Scientist: How does a small protein grip a helical surface that offers mostly alanines, a few larger nonpolar side chains and scattered charges? That is the problem at this site on the YCII-related domain-containing protein from Cellulomonas.

The target sequence is MTEYMVMLHRVDEHEEALPPEALARSWEAHLAFRAYCDAQGWSVRSQAALRPSRRSRSVRPSGDGFTVTDGPYAETAEQLGGFYLVTTDDLDALTDAVGPMLVNGGTVEIRPTVTYVDGRPVPEDPSLVGHAS

The starting design, a 92-residue minibinder, is ESFVERFKKAINKDLEKLEDIVYEEVKDEDDLREIARAFKGELSPRQKIYLAIILAGAAKEFYYEKHGKEYEEEEVSDYRYRIVKDAFKKLR

The two are predicted to dock like this:
């Protein structure tokens, strides 16, 4: 079993312009995805939907202190809009299962997380994940 | 042409067509269960989720017909979630 962060990226302005019907279809797809994970015995440790990226704040080192800026961290059209932390032994099935959540466009990025035991990161087992092969 | 074949041909093409196909076959709650059973072992993860979304929509309509529109939103959401979970169990 490996934990993955399932990241949903979208264009904020497009998301904000969606009519109520399209928002409802997105909400239904997310609910169904969560129910699918439960039915597979895939633990969902956490999930959140995010406000538009213009409401982000970034902090960077600058001289003796920090620079604080409002707005998106990344200079890309798509910004992180939400996530799930899903534990599964079947990445191919998870990859297929995220598809319906893209009903209004966007991109899903799936990335394995660092595993912690007793508050310490555990080295990744080379035999368990594709980038180790 | 079977319902399963019509659904598979429409999947990933047009959600409205998928809804029409399902609503042609679904007349009550028992039909929801029979549809899920008919697809057992036939669908990919993505296809199972699409079917579950449509079944949840149909379940919402049946709930309103049965209980009227004066209802607790939590009750409707719980009902739809139960239908979806049961469908996934049958779809395996």
């Amino acid at each position: 079993m490996t934990e993955y962060m399932v990241m949903l990226h979208r264009v904020d302005e497009h998301e904000e312009a969606l009519p109520p019907e399209a928002l409802a279809r997105s909400w239904e797809a997310h609910l169904a995805f969560r129910a699918y994970c439960d039915a597979q015995g895939w633990s969902v440790r956490s999930q959140a939907a995010l406000r538009p990226s213009r409401r982000s704040r970034s902090v960077r080192p600058s001289g003796d202190g920090f620079t604080v800026t409002d707005g998106p961290y990344a200079e890309t059209a798509e910004q992180l809009g939400g996530f799930y932390l899903v534990t599964t032994d079947d990445l191919d099935a998870l990859t297929d299962a995220v598809g319906p959540m893209l009903v209004n466009g966007g991109t899903v990025e799936i990335r394995p997380t660092v595993t912690y035991v007793d508050g310490r990161p555990v080295p990744e087992d080379p035999s368990l994940v594709g980038h180790a092969s | 042409e079977s319902f399963v074949e019509r659904f598979k041909k429409a999947i990933n093409k047009d959600l409205e067509k998928l809804e029409d196909i399902v609503y042609e076959e679904v007349k009550d709650e028992d039909d929801l269960r029979e549809i899920a059973r008919a697809f057992k072992g036939e669908l990919s993860p993505r296809q199972k989720i699409y079917l579950a979304i449509i079944l949840a929509g149909a379940a919402k309509e049946f709930y309103y017909e049965k209980h009227g529109k004066e209802y607790e939103e939590e009750e409707v959401s719980d009902y739809r979630y139960r239908i979806v979970k049961d469908a996934f169990k049958k779809l395996r």

Colleague: It has to cover the nonpolar surface while giving nearby charged groups a partner or access to water. All the structures and binding effects we discuss are computed, not measured. Each mutant is made from the incumbent, the best design so far, and compared with it. Replacements are always in the binder.

Scientist: What does R46->L do, in helix 4?

Colleague: It is predicted to bind far worse. R46 lies against target D96 and P100, holding D96 through both a salt bridge and a backbone hydrogen bond. With leucine, the binder has no reliable placement. A shorter, branched, uncharged side chain probably suits this acidic spot poorly.

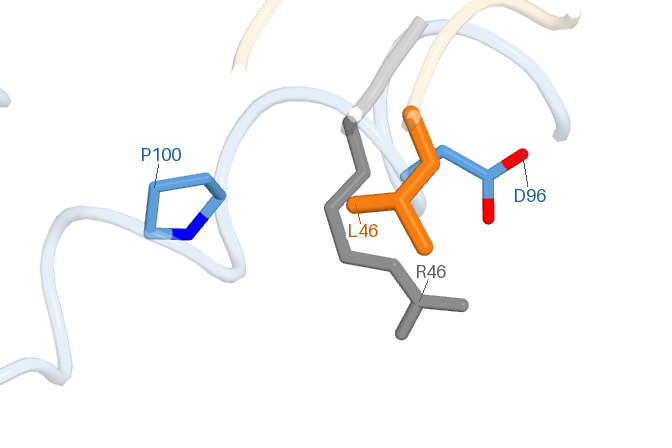
R46->L beside target D96 and P100, with the old side chain in gray, the new one in orange and target residues in blue. Here and below, any dashes link polar atoms that lie close in one sampled model; the discussion ignores those that don't recur across predictions.

Scientist: And G57->A in helix 4, together with I83->L in helix 5?

Colleague: That mutant is predicted to bind worse. Neither position touches the target consistently, before or after, so the contacts don't explain the loss.

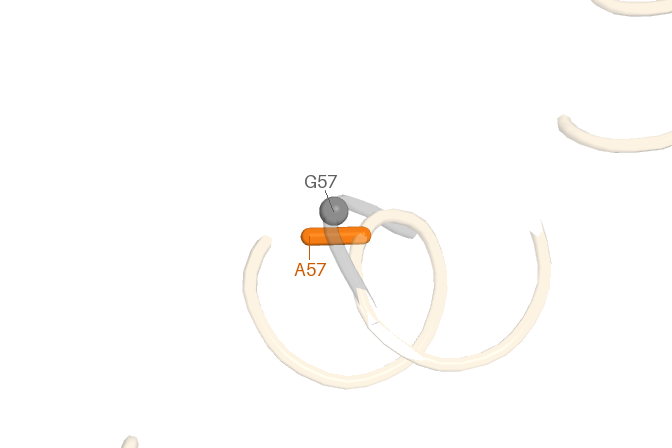
G57->A, with no target residue near enough to draw.

Scientist: Suppose we combine L32->I in helix 3 with Y50->N and A56->I in helix 4.

Colleague: The combination is predicted to be damaging. Binder position 32 stays off the interface, and N50 only grazes target P100, where the tyrosine rested. I56 newly reaches target E28, L31 and A32, but binder I49 and I53 both lose target A32, and binder L15 loses target R25. The larger residue at 56 may displace its neighbours, though this mutant cannot assign blame.

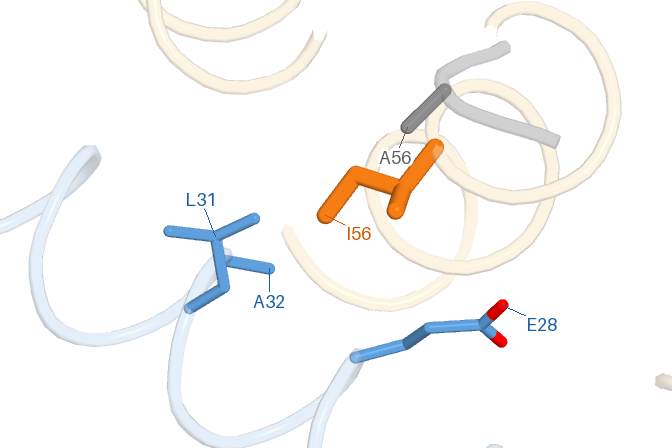
A56->I with target E28, L31 and A32.

Scientist: How about Y50->F with Y81->V?

Colleague: Together they are predicted to bind worse. F50 still meets target P100. In helix 5, however, Y81 covers target L31 and A35 and hydrogen-bonds to D38, whereas the short valine keeps only L31. Binder L15 also leaves target R25. Lost reach at 81 is a plausible cause, but it isn't separated from the change at 50.

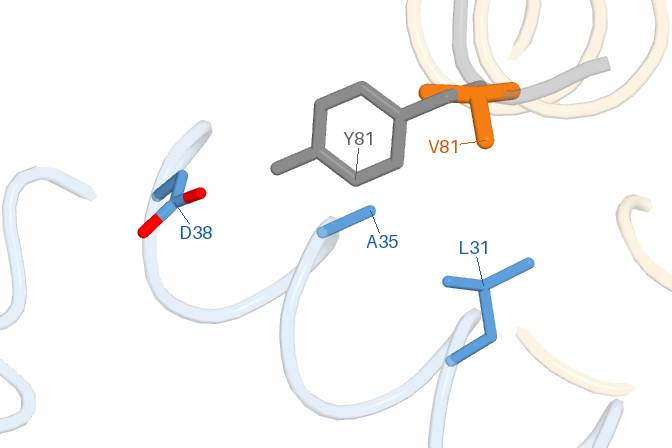
Y81->V with target L31, A35 and D38.

Scientist: What if the positive charge stays at 46, with R46->K?

Colleague: Lysine is predicted to bind worse, though the drop is smaller than with leucine. It preserves the backbone hydrogen bond to target D96 and the packing against D96 and P100. The salt bridge goes, as does binder L15's contact with target R25. Charge alone seems insufficient, perhaps because arginine's longer reach and flat guanidinium group fit the carboxylate better.

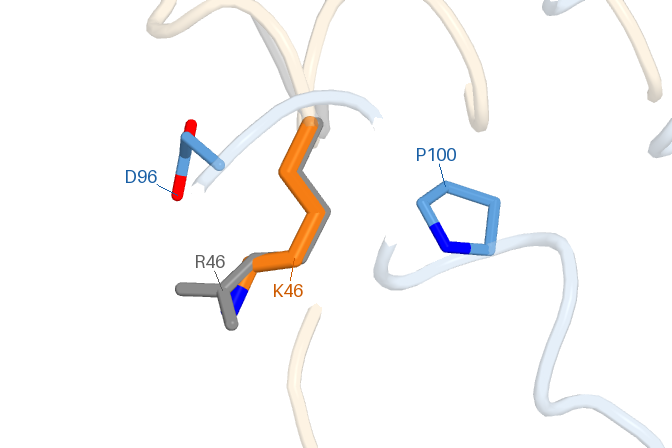
R46->K next to target D96 and P100.

Scientist: What happens with F88->R, in helix 5?

Colleague: This is predicted to be severely damaging. The phenylalanine ring sits on target A35, Y36 and A39, and with arginine no dependable complex emerges. Two methyl groups and an aromatic ring offer little compensation for stripping water from a charge, so I infer that this patch needs a nonpolar cover.

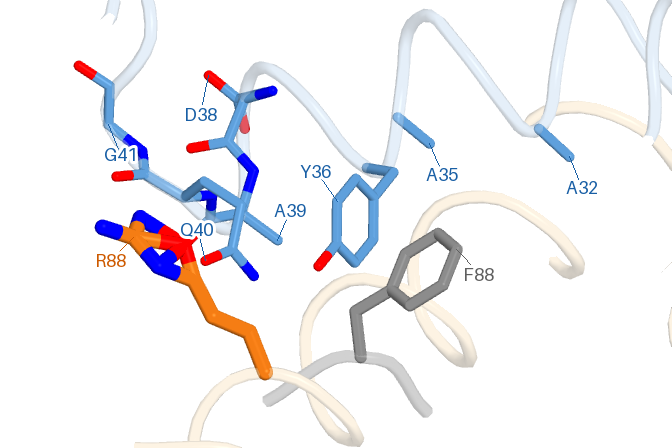
F88->R among target residues including A35, Y36, D38 and A39.

Scientist: And Y81->W?

Colleague: Tryptophan is predicted to be tolerated, leaving things about level, so the tyrosine stays. W81 keeps target L31, trades A35 for A32 and gives up the hydrogen bond to D38. Binder L15 loses target R25 here too. Neither that contact nor the hydrogen bond appears essential, and a broad ring may supply what valine could not.

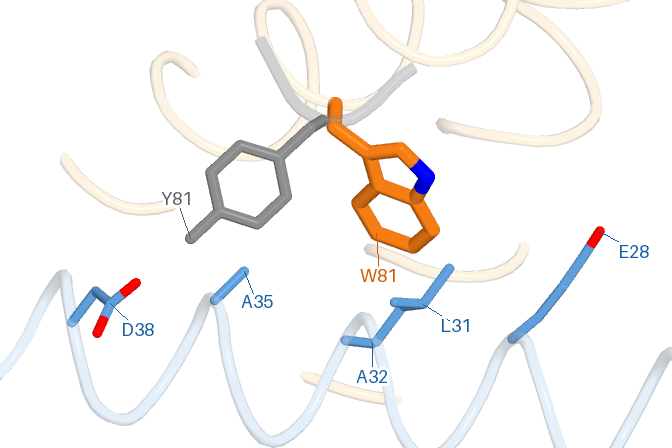
Y81->W near target L31, A32, A35 and D38.

Scientist: Take K48->M and I53->K, both in helix 4.

Colleague: The pair is predicted to bind much worse. K48 originally leans on target Y36, and I53 on target E28, A29 and A32, but the mutant finds no convincing pose. Lysine might seem a partner for E28, yet it would also bring a charge onto two alanines. That is my suspicion, although the methionine could contribute.

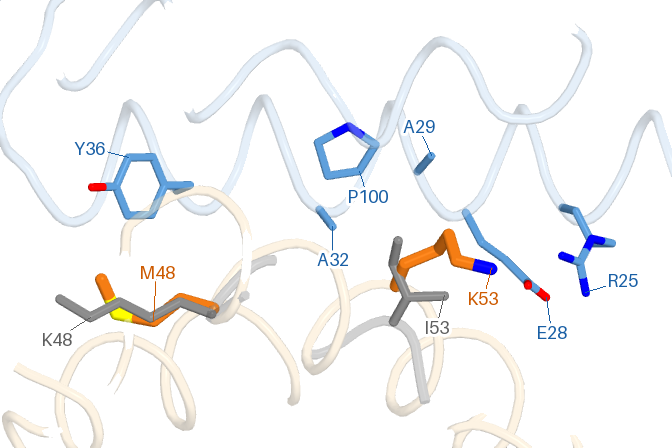
I53->K and K48->M with target residues including E28, A29, A32 and Y36.

Scientist: What about R46->E with K48->F?

Colleague: Again, the mutant is predicted to bind far worse. Its placement is too uncertain to say what succeeds the contacts of R46 with target D96 and P100, or of K48 with target Y36. Glutamate would face the like charge of D96, making repulsion a reasonable explanation. The phenylalanine's share is unknown.

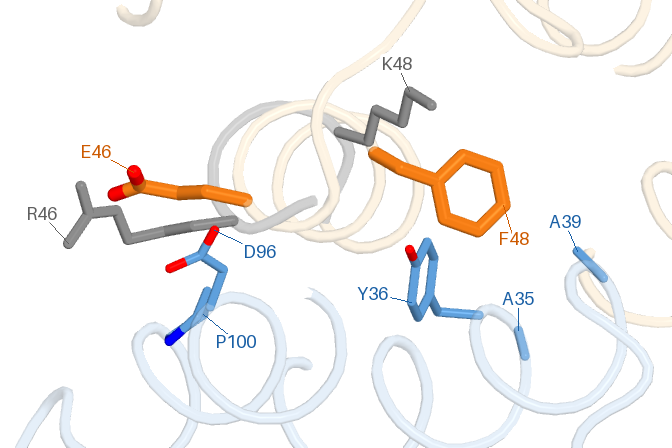
R46->E and K48->F near target Y36, D96 and P100.

Scientist: And S44->L with P45->W, where the loop enters helix 4?

Colleague: Those replacements are predicted to be highly damaging. S44 hydrogen-bonds to target D96, while P45 nestles among target Y36, A93, D96 and A97. The mutant has no trustworthy pose. Leucine removes a hydroxyl, and tryptophan puts a large ring where a compact one fits. Either could matter, as could disturbing the start of the helix.

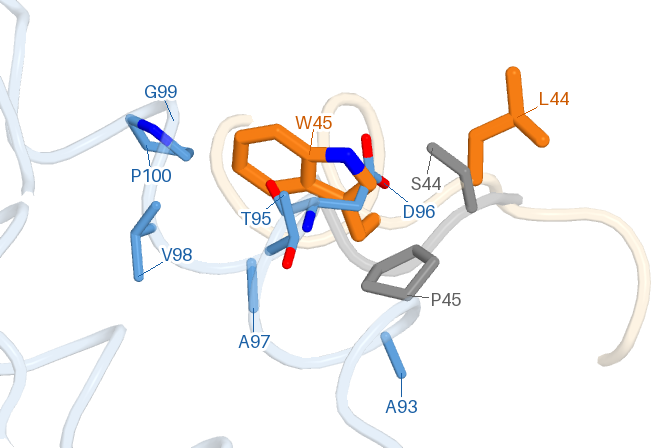
P45->W and S44->L laid onto the earlier design's pose, near target A93, D96, A97 and P100.

Scientist: How does F7->L in helix 1 fare alongside R80->Q in helix 5?

Colleague: That mutant is predicted to bind far better and becomes the incumbent. Position 7 has no steady target contact with either residue. At 80, a salt bridge to target E28 gives way to a hydrogen bond, and the glutamine also packs against target L31. Binder V84 gains target L31, binder Y81 gains target R34, and binder I53 gains target R25. Meanwhile, binder I49 and I53 lose target A32, and binder L15 loses target R25.

Scientist: Why might giving up a salt bridge help?

Colleague: Exposed salt bridges often contribute little, because water already satisfies both charges. A shorter, neutral amide can still pair with the glutamate and may let helix 5 settle closer. But L7 could act through the binder's own fold, so the credit belongs to the pair.

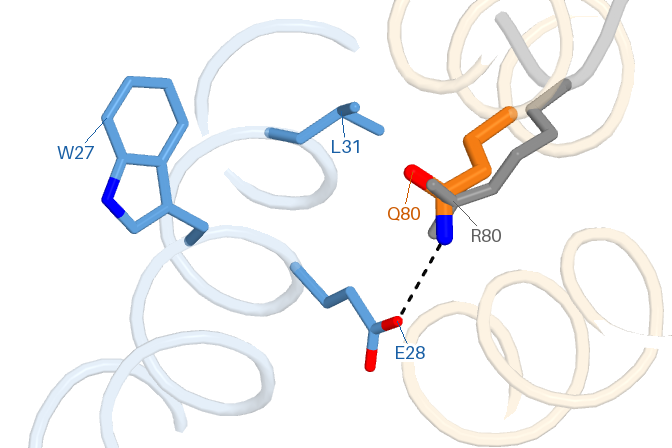
R80->Q with target W27, E28 and L31.

Scientist: On that incumbent, what do R46->Y, I49->Y and K85->H do?

Colleague: They are predicted to bind much worse, and the pose is no longer credible. Three sets of contacts are at stake: R46 with target D96 and P100, I49 in helix 4 with target Y36, A97 and P100, and the salt bridge from K85 in helix 5 to target D38. The tyrosines may crowd the interface, and histidine is shorter than lysine and mostly neutral. Their effects can't be separated.

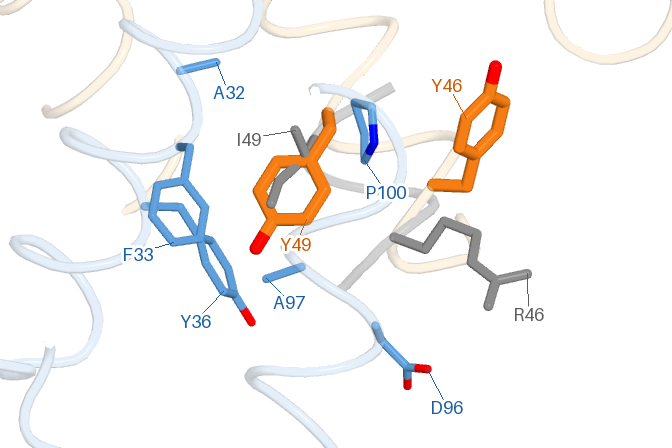
I49->Y and R46->Y with target residues including Y36, D96, A97 and P100.

Scientist: What does A56->I do by itself?

Colleague: It is predicted to bind worse. Alanine just brushes target E28, while isoleucine presses on E28, L31 and A32. Binder S77 and Q80 gain target W27, but Q80 loses its hydrogen bond to target E28, and both Q80 and binder V84 lose target L31. The added bulk seems to compete with helix 5 for the same surface.

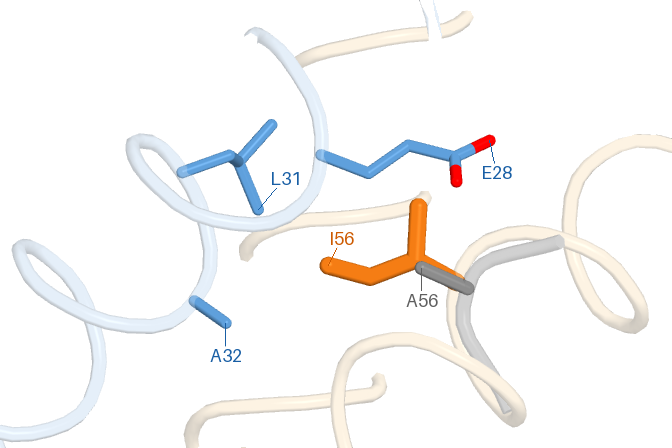
A56->I facing target E28, L31 and A32.

Scientist: And I49->M alone?

Colleague: Methionine is predicted to be advantageous, and this mutant takes over as the incumbent. M49 retains target Y36, A97 and P100 and adds A32 and F33. Binder I53 picks up target P100 while losing E28, and binder P45 loses target Y36. A longer, flexible, unbranched side chain probably follows this nonpolar groove between target helices better than isoleucine does.

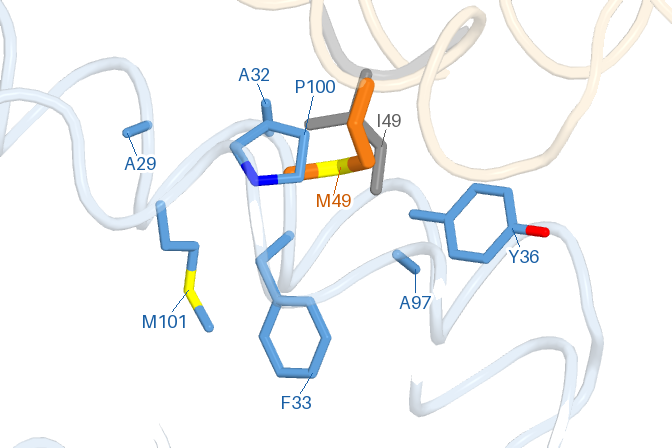
I49->M among target residues including A32, F33, Y36, A97 and P100.

Scientist: What about reversing a charge in helix 4 with E61->R?

Colleague: It is predicted to bind about as well, so it isn't carried forward. Neither side chain has a lasting contact with the target. Neighbouring binder K60 loses a salt bridge to target E28, which suggests that this bridge counts for little.

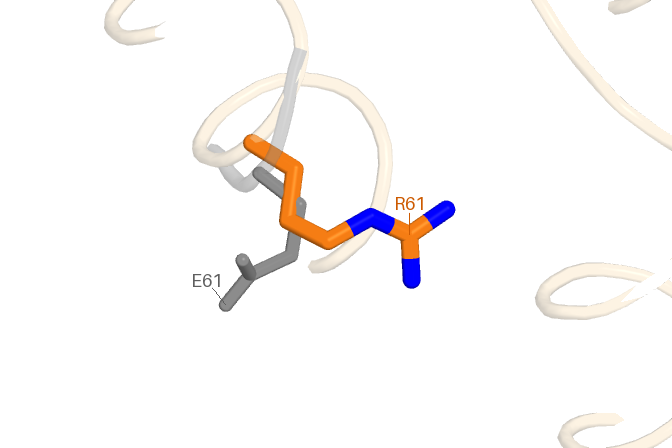
E61->R, with no target residue within drawing range.

Scientist: With M49 in place, how does A56->I fare?

Colleague: Here too it is predicted to be damaging. A56 now rests on target E28, and isoleucine extends to L31 and A32. Binder K48 gains target Y36 and binder Y81 packs against target D38. However, binder I53 loses target R25, binder K60 its salt bridge to target E28, and binder S77 a hydrogen bond to target W27. In both mutants that isolate it, I56 touches more of the target while other contacts give way, so the space probably suits a small residue.

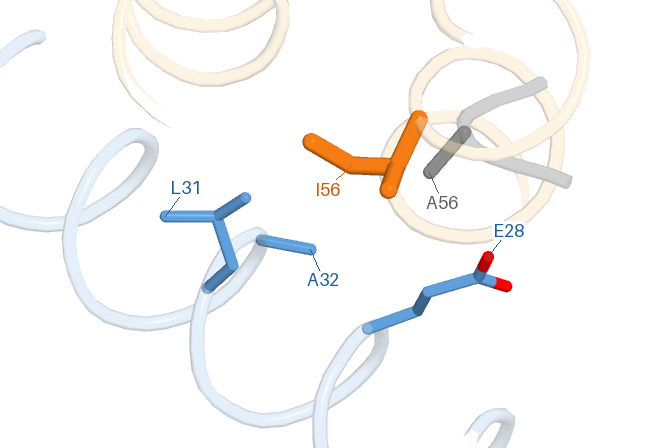
A56->I alongside target E28, L31 and A32.

Scientist: Consider E19->N in helix 2, with R46->M and I54->K in helix 4.

Colleague: This mutant is predicted to bind worse. Target R25 loses its salt bridge with binder E19, its faint contact with binder I54 and its packing with binder I53. M46 cannot form a salt bridge to target D96, but it keeps the backbone hydrogen bond and lies against D96 and P100. A pose can therefore survive without a charge at 46, perhaps because methionine, like lysine, is long and unbranched. The loss could come from either region.

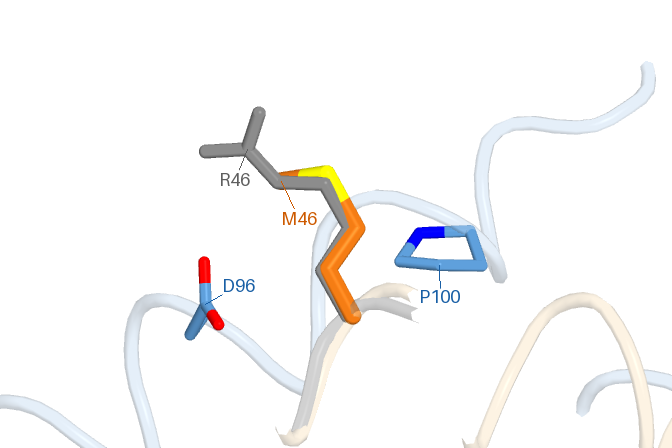
R46->M with target D96 and P100.

Scientist: And S44->K, Y50->N and F62->V together?

Colleague: The three are predicted to bind better, making this the new incumbent. K44 only skims target D96, as the serine does by this stage. N50 packs on target P100 like the tyrosine, and position 62 in helix 4 remains off the interface. Binder K60 loses its salt bridge to target E28. These contacts don't explain the gain. Y50->N also appears in an earlier mutant predicted to bind worse, so it earns no individual credit.

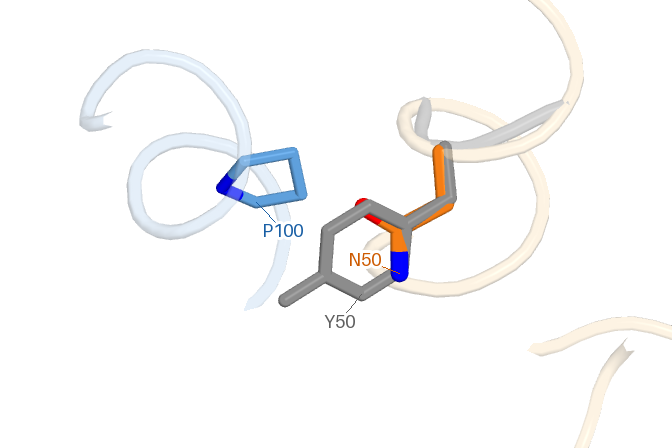
Y50->N beside target P100.

Scientist: Which design comes out best overall?

Colleague: That last incumbent, which carries F7->L, S44->K, I49->M, Y50->N, F62->V and R80->Q. It is predicted to bind far better than the start, with a confidently modelled interface.

Its sequence is ESFVERLKKAINKDLEKLEDIVYEEVKDEDDLREIARAFKGELKPRQKMNLAIILAGAAKEVYYEKHGKEYEEEEVSDYQYRIVKDAFKKLR

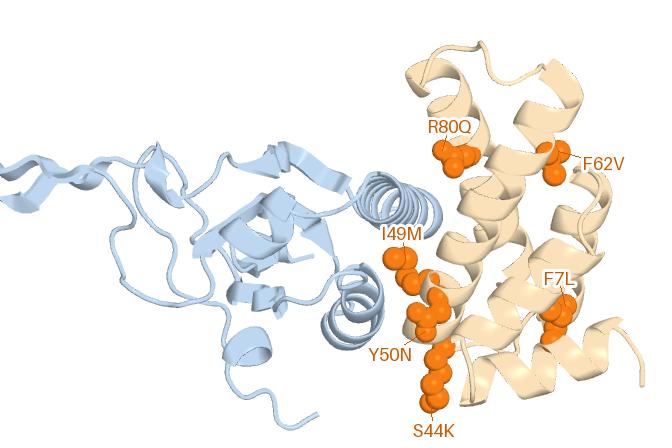
The whole final complex, with the target in pale blue, the binder in pale orange and side chains that differ from the start as orange spheres.

Scientist: So what does this target want from a binder?

Colleague: The predictions favor nonpolar coverage from helices 4 and 5, edged with polar partners. In helix 4, that means flexible M49 in the groove around target F33, Y36 and P100, with compact P45, nonpolar I53 and small A56. Arginine is the preferred residue among those tried at 46, beside target D96, although the final model shows its backbone hydrogen bond and packing without the salt bridge.

In helix 5, they favor F88 over target A35, Y36 and A39, a broad aromatic ring at 81, and V84 against target L31. Around the edge, the best design pairs Q80 with target E28, K85 with target D38 and E19 with target R25, though none of those three positions is tested alone.

The predictions argue against a charge at 88, isoleucine at 56, and leucine or lysine at 46. Less certainly, since these come in combinations, they disfavor an acid at 46, a charge at 53, bulky rings at 45 or 49 and a short side chain at 81.